Side-chain replacements in a minibinder against a putative phosphogluconate dehydrogenase

The target is an NAD-binding, putative phosphogluconate dehydrogenase-like protein from Alphaproteobacteria, possibly one domain of it. The site is a surface of helices and neighboring loops. All structures and binding effects reported here are model predictions, not laboratory measurements.

Target sequence: MSVKTILFLGFGEVGQALAAALQVRADLTLKTFDLNLADASSAVARAAARLEIVRCRTAVEAAHGADLIISAVTAAQTISAAQSLTGGLKRGAIYLDLNSAAPGTKFEAALAIEGTGGRFIEASVMSPIYPQTIAAPILLSGRHARDVLPVLQGLGFTGAKFCSDSWGRASATKLCRSVMIKGLEALITESLLAARFHGVEDEVLASLNNLFPHPDWPGYARYMISRTLEHGTRRAEEMFEAVKTVEQAGLSALMARATAHRQAEMPAFASALREADLIRMLDAIRAQLTQEEAAQ

Starting binder: RADRRLRRQLRSLLRLFITLFKRKLREMIEDFKRTGNPESFVRFFRAFIIIFAVFFFNARAIIREHRERARRRRRDR

Predicted complex (target, then binder):
Amino acid sequence: MSVKTILFLGFGEVGQALAAALQVRADLTLKTFDLNLADASSAVARAAARLEIVRCRTAVEAAHGADLIISAVTAAQTISAAQSLTGGLKRGAIYLDLNSAAPGTKFEAALAIEGTGGRFIEASVMSPIYPQTIAAPILLSGRHARDVLPVLQGLGFTGAKFCSDSWGRASATKLCRSVMIKGLEALITESLLAARFHGVEDEVLASLNNLFPHPDWPGYARYMISRTLEHGTRRAEEMFEAVKTVEQAGLSALMARATAHRQAEMPAFASALREADLIRMLDAIRAQLTQEEAAQ
Amino acid sequence: RADRRLRRQLRSLLRLFITLFKRKLREMIEDFKRTGNPESFVRFFRAFIIIFAVFFFNARAIIREHRERARRRRRDR
Repeated sequence: MSVKTILFLGFGEVGQALAAALQVRADLTLKTFDLNLADASSAVARAAARLEIVRCRTAVEAAHGADLIISAVTAAQTISAAQSLTGGLKRGAIYLDLNSAAPGTKFEAALAIEGTGGRFIEASVMSPIYPQTIAAPILLSGRHARDVLPVLQGLGFTGAKFCSDSWGRASATKLCRSVMIKGLEALITESLLAARFHGVEDEVLASLNNLFPHPDWPGYARYMISRTLEHGTRRAEEMFEAVKTVEQAGLSALMARATAHRQAEMPAFASALREADLIRMLDAIRAQLTQEEAAQ
Repeated sequence: RADRRLRRQLRSLLRLFITLFKRKLREMIEDFKRTGNPESFVRFFRAFIIIFAVFFFNARAIIREHRERARRRRRDR
């Protein structure tokens, strides 16, 4: 199957990055549909104009003639985005779902697309989309993942890899990994803010080397806290999808839920990002916490 | 046996299948009540066939992957 027409369903950061990477291909027609396109002053509308991407007004217009759909909306919109195209999607169209949604949500989106004769590909982007954009590591799963992989690689998805024939596996892989990665960020944040109050942060950091050797624990800790300060809102949204994933396995999602709440709180202290070293960053956060308590 | 993990995965998939089946059935009933159109039943039957096919394919894939993992573990011992 030859891909000539690509729809970007959702035109946020991921959709824009991929469109920019693909627009250099003269053999492709690129179009987008995003609810914010109706507002000409929106960042989405400005990006679509800057990239000279065809802006669709309706789901029917968007679905018409599309060979590949790249869905990059939110976890909450994953199912409704897939359903919006079912009335007009051509048979055999590839639906690449890049959303960070739980396995059950991906399975429901797959049913919507497969019910039209489309080919649903569960995808999990395993890194930030920048700087690699279309070359980012992506796990593919589902019934069609093996057959579609060469097609995506031919378009420039050089980081795409086969994960499983089973829908749910790519998403579970990413979200279980997120429990560790984002959980560790939340753990170090909580631990070191408390340690700083008690005056023991140096002892705590030194002690970590005994079990988890690292050449620069203060630098690594600062890096992890900085991720919560800068990206905590998105990380919290992803962690609620990780909660669903853990609970589907029959386990209370204690750590994932706590992580979601911690990550959601941290962007309020984003001014601390200007501090170059760990101790100053901790003190800047603590000063804001004390200020919030006094104002109550 | 080493098949308890497999049975749990298939049970989880079956629960998901039943949940989706119940939702589609409810949607069909509500659509028929609203419109009176017997095409609601035809659409449900088509959806059911597709849900079953997807469940079956996914279950087969899980079983195949389980057997492949077991073979790799025996070679590595």

The binder has 77 residues and two helices. Each design is made from the best one so far, the parent, and compared with it. Replacements are always in the binder. The model cannot place the starting binder on the target with confidence, so it has no defined contacts.

Design 1. I51->V, V54->P and R64->E all lie in helix 2. Predicted binding is reduced, and the binder's position remains uncertain. Proline tends to disrupt helices, but no contacts are available to explain the result.

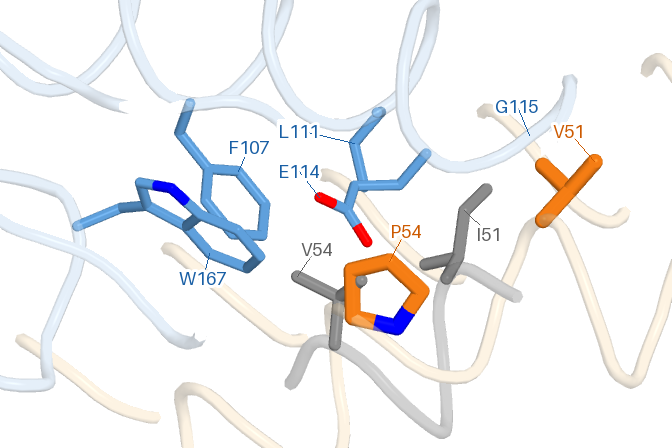
Binder replacements V54->P and I51->V with target F107, L111 and W167; old side chains are gray, new ones orange and target residues blue. These views use one predicted model apiece and draw its polar contacts as dashes; some don't hold up in repeat predictions, and the text doesn't count them.

Design 2. V54->Y, A61->H, I62->S and R69->H also alter helix 2. Computed binding goes down. No reliable placement emerges, and the cause is unresolved.

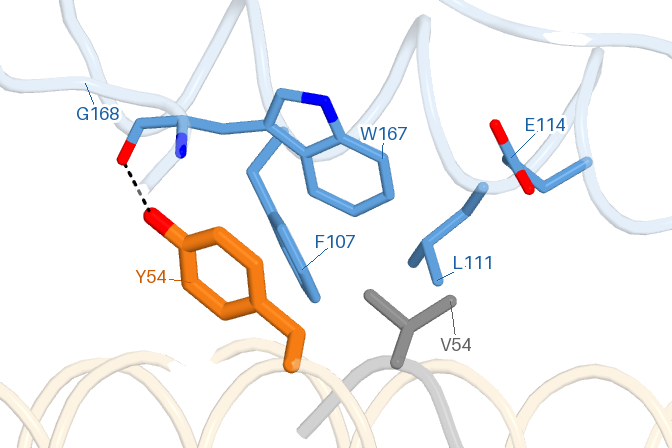
V54->Y with target F107, L111, E114 and W167.

Design 3. Q9->N in helix 1 accompanies F57->H, A61->P and E65->D in helix 2. The set is computed to be unfavorable, again without a defined interface. A proline within the helix may contribute.

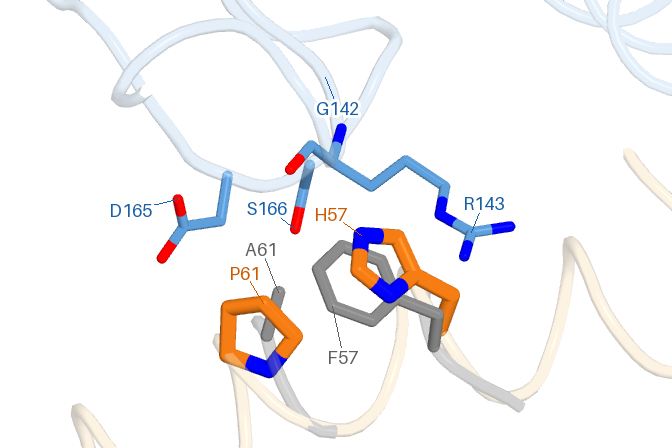
F57->H and A61->P with target R143, D165 and S166.

Design 4. L16->H in helix 1 joins F57->A, N58->H and R64->Q in helix 2. By the model, this design is less likely to bind. Its placement is too uncertain to suggest why, and the starting binder remains the parent.

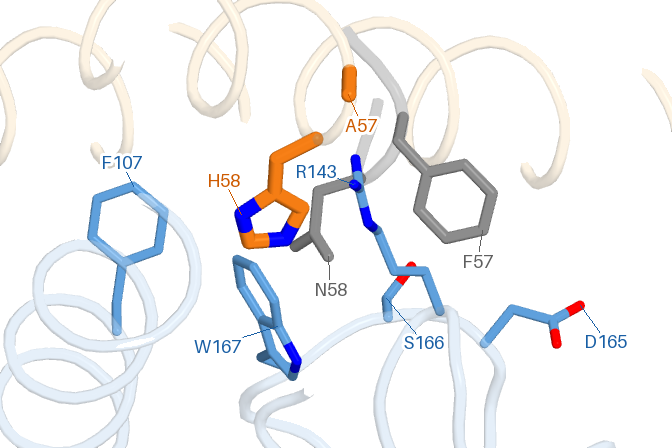
N58->H and F57->A with target R143, D165, S166 and W167.

Design 5. V54->M alone lengthens a hydrophobic side chain in helix 2. Predicted binding is greatly improved, and this design becomes the parent. The binder now takes a defined position, with M54 against target F107, A110, L111, E114 and W167. Flexible, unbranched methionine probably fits this largely nonpolar patch in a way that short, branched valine cannot.

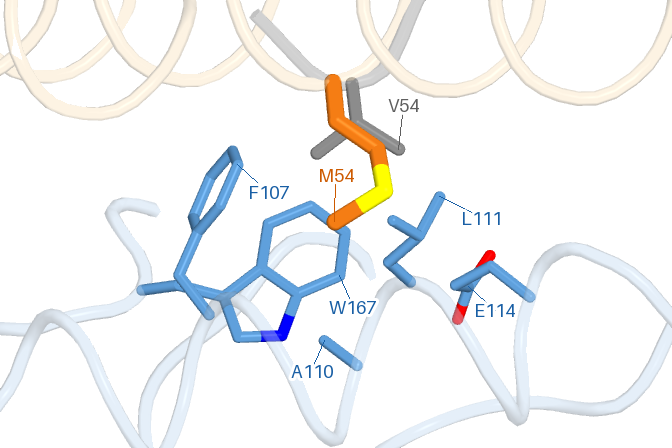
V54->M with target F107, A110, L111, E114 and W167.

Design 6. Q9->R replaces a helix 1 residue hydrogen-bonded to target R169, and F55->Q a helix 2 residue that grazes target F107. The pair is predicted to destabilize the complex severely, and the defined placement is lost. Repulsion between binder R9 and target R169, or loss of the hydrophobic ring, could be responsible.

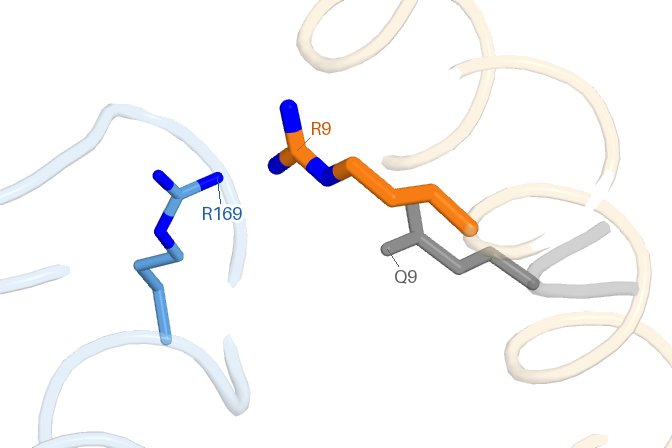
Q9->R with target R169.

Design 7. S12->V removes a helix 1 hydroxyl that hydrogen-bonds to target Q248, while I50->V shortens a helix 2 side chain lying against target L111, E114 and G115. Computed binding goes up, and both are carried forward. V50 keeps the same partners, and V12 only brushes target Q248 and A249. The hydrogen bond appears dispensable, but the contacts do not explain the gain.

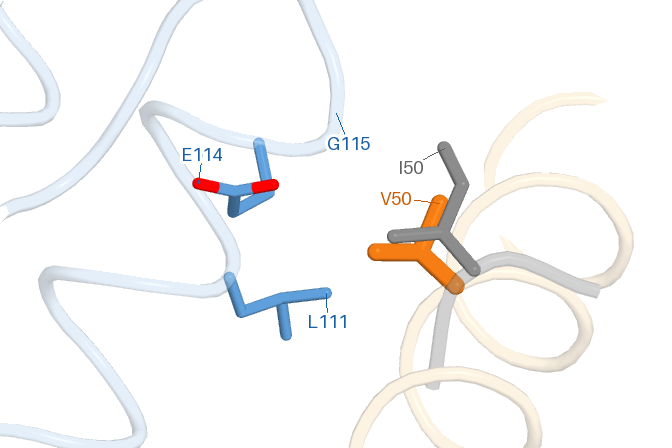
I50->V with target L111, E114 and G115.

Design 8. The replacements are K24->R, F57->L and R69->D. In the parent, K24 rests on target L111, F57 on target R143, and R69 sits near the like-charged target R169. Predicted binding is sharply reduced. L57 still meets R143, but R24 and D69 have no persistent partners. Binder L20 also loses target L111, and binder L16 trades target Q248 for G104. A shift of helix 1 may outweigh any relief of charge repulsion.

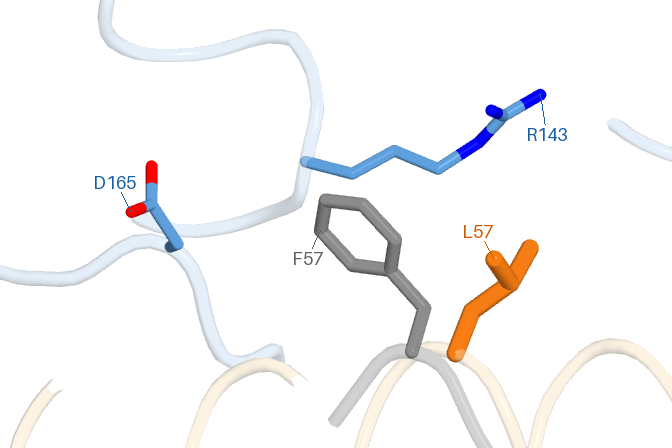
F57->L with target R143 and D165.

Design 9. Q9->K, R15->Q, R23->V and F57->D are combined. Beforehand, Q9 lightly touches target R169, R15 skims target Q248, A249 and G250, R23 forms a salt bridge with target E108, and F57 lies against target R143. The model finds this design far less likely to bind. K9 and Q15 disengage, and V23 makes only marginal contact with E108. D57 gains a salt bridge to R143, which apparently cannot offset the lost E108 bridge, aromatic ring and peripheral contacts.

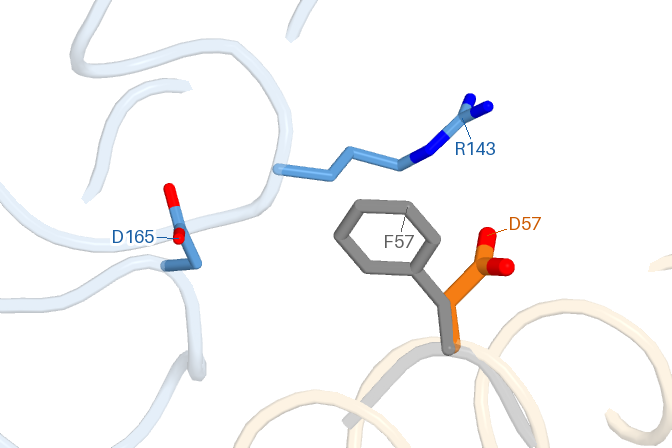
F57->D with target R143 and D165.

Design 10. L16->I changes a residue against target F107 and Q248, R23->K the salt-bridge partner of target E108, and R77->Q the terminal residue, which has no lasting target contact. The set is predicted to stabilize the complex and is retained. I16 keeps both neighbors, Q77 stays free, and K23 preserves the bridge while also lying against E108. That closer fit may help, though no replacement is tested separately.

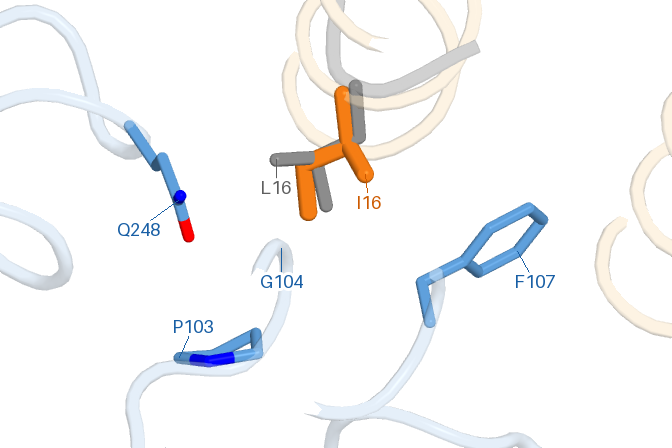
L16->I with target P103, G104, F107 and Q248.

Design 11. N58->F replaces a helix 2 amide that contacts target S166 and W167 and hydrogen-bonds to the W167 backbone. Computed binding goes down steeply. F58 touches the same residues but cannot form the bond. This loop probably needs a compact polar partner more than added hydrophobic bulk.

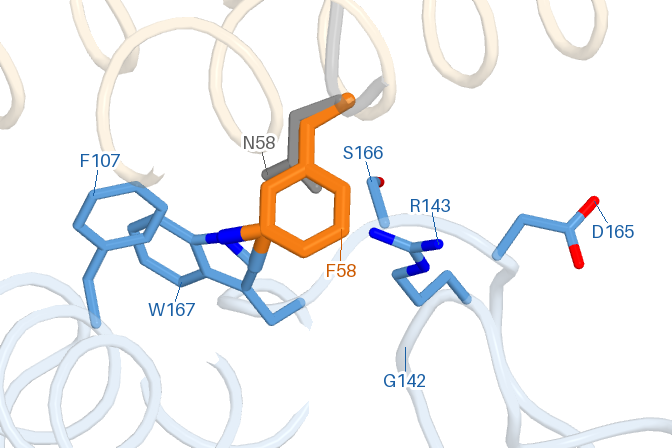
N58->F with target S166, W167 and nearby F107.

Design 12. V12->Y enlarges a residue in slight contact with target Q248 and A249. E65->W removes a helix 2 carboxylate that hydrogen-bonds to target S164 and forms a salt bridge with target R169, despite nearby acidic D165. Together they are computed to be highly unfavorable. Y12 contacts and hydrogen-bonds to Q248, while W65 merely rests on R169. Binder R15 and I16 lose Q248, and binder K24 loses its bridge to target E108. Both the missing charge and crowding by tyrosine are plausible causes.

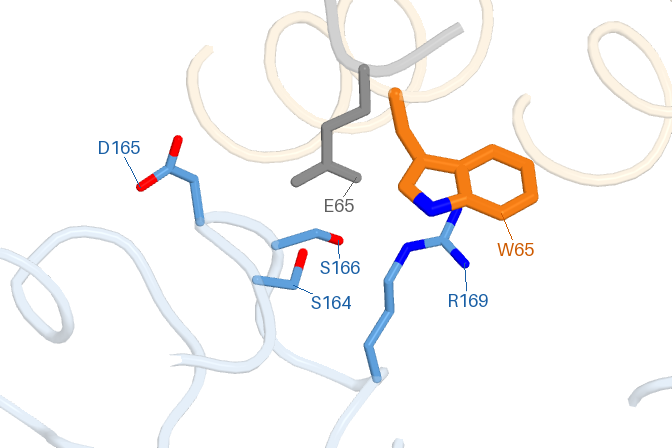
E65->W with target S164, D165 and R169.

Design 13. I16->R alone puts a charge in helix 1 where isoleucine meets target F107 and Q248. Predicted binding is greatly reduced. R16 contacts target G104 and F107 and hydrogen-bonds to the backbone of target W167, but leaves Q248. One new bond probably does not repay the cost of confining a long, charged side chain beside F107.

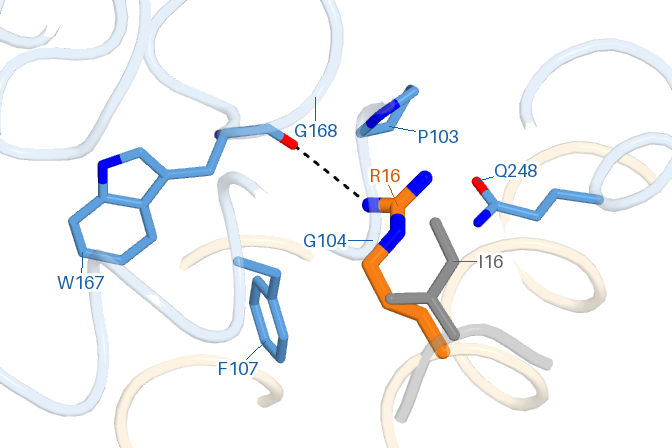
I16->R with target G104, F107, W167 and Q248.

Design 14. I16->M, L20->M, F57->I and R64->K are made together. In the parent, I16 touches target F107 and Q248, L20 touches target E108 and L111, and F57 touches target R143 and D165, the salt-bridge partner of R64. Computed binding goes down substantially. M16 adds target P103 and M20 adds F107, but I57 and K64 both lose D165. Extra helix 1 contacts apparently fail to compensate for a weaker hold on this loop, although the methionines may carry their own cost.

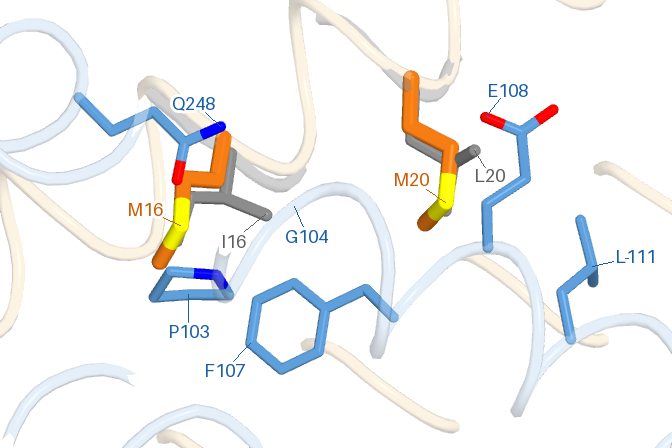
I16->M and L20->M with target P103, F107, E108, L111 and Q248.

Design 15. M54->L alone changes the side chain lying on target F107, A110, L111 and W167. It is predicted to destabilize the complex. L54 keeps these neighbors and adds target E114, so lost contacts do not explain the result. Branched leucine may conform to the patch less well than methionine.

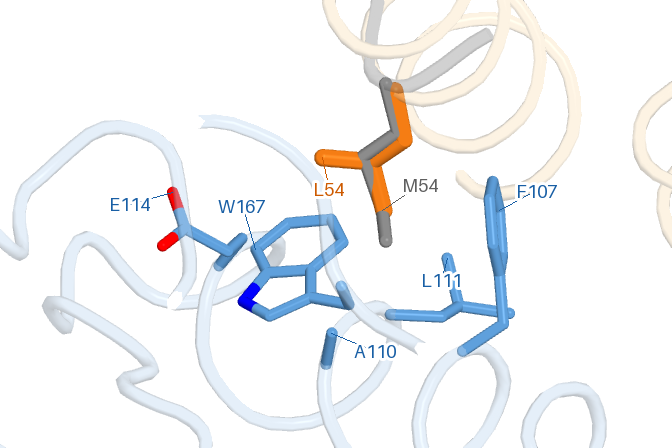
M54->L with target F107, A110, L111, E114 and W167.

Design 16. K33->R in helix 1 accompanies A47->T, I49->A and I51->L in helix 2. K33 and I49 have no persistent target partners, A47 grazes target L111, and I51 lies against it. Predicted binding is improved, and all four are kept. R33 and A49 remain off the interface, T47 meets L111 more fully, and L51 reaches target F107 as well. Binder I16 also gains target G104, and binder M54 gains target E114. Fuller coverage of the hydrophobic patch is a likely reason, but no single replacement can be credited.

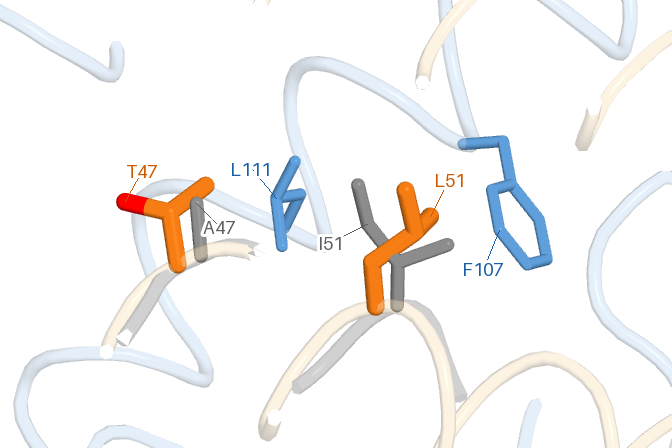
I51->L and A47->T with target F107 and L111.

Design 16 is the best overall, with a confidently modelled interface and far better predicted binding than the starting binder. It carries S12->V, L16->I, R23->K, K33->R, A47->T, I49->A, I50->V, I51->L, V54->M and R77->Q.

Final binder: RADRRLRRQLRVLLRIFITLFKKKLREMIEDFRRTGNPESFVRFFRTFAVLFAMFFFNARAIIREHRERARRRRRDQ

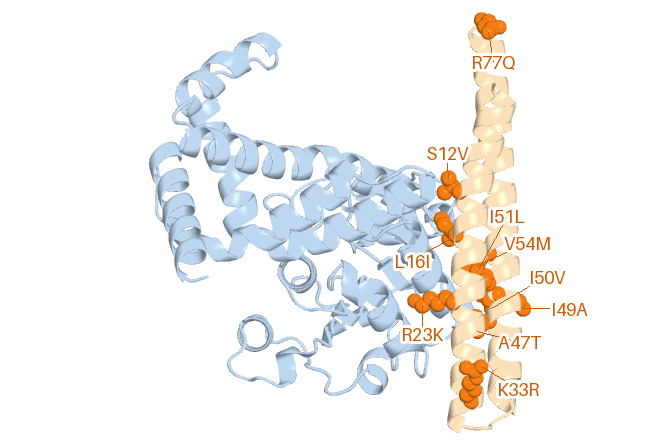
The whole final complex, with the target pale blue, the binder pale orange and side chains that differ from the start as orange spheres.

The predictions favor a hydrophobic center over target F107 and L111, bordered by matched polar groups. Binder M54 is the best-supported choice, outperforming both valine and leucine in single replacements. Binder L13, I16, L20, T47, V50 and L51 surround it with small to medium, mostly nonpolar side chains. At the target loop from S164 to R169, binder position 58 favors a small amide that bonds to the W167 backbone.

The remaining preferences are less certain, since they rest on combined replacements and modelled contacts. They are lysines at binder positions 23 and 24 for target E108, an aromatic ring at 57 against target R143 and D165, arginine at 64 for D165, glutamate at 65 for target R169, and arginine at 15 for the backbone of target Q248. The predictions argue against arginine at binder position 16 and phenylalanine at 58 and, more tentatively, against prolines in helix 2 and large aromatics at 12 and 65. They also discourage gaining a new contact at the expense of an established salt bridge.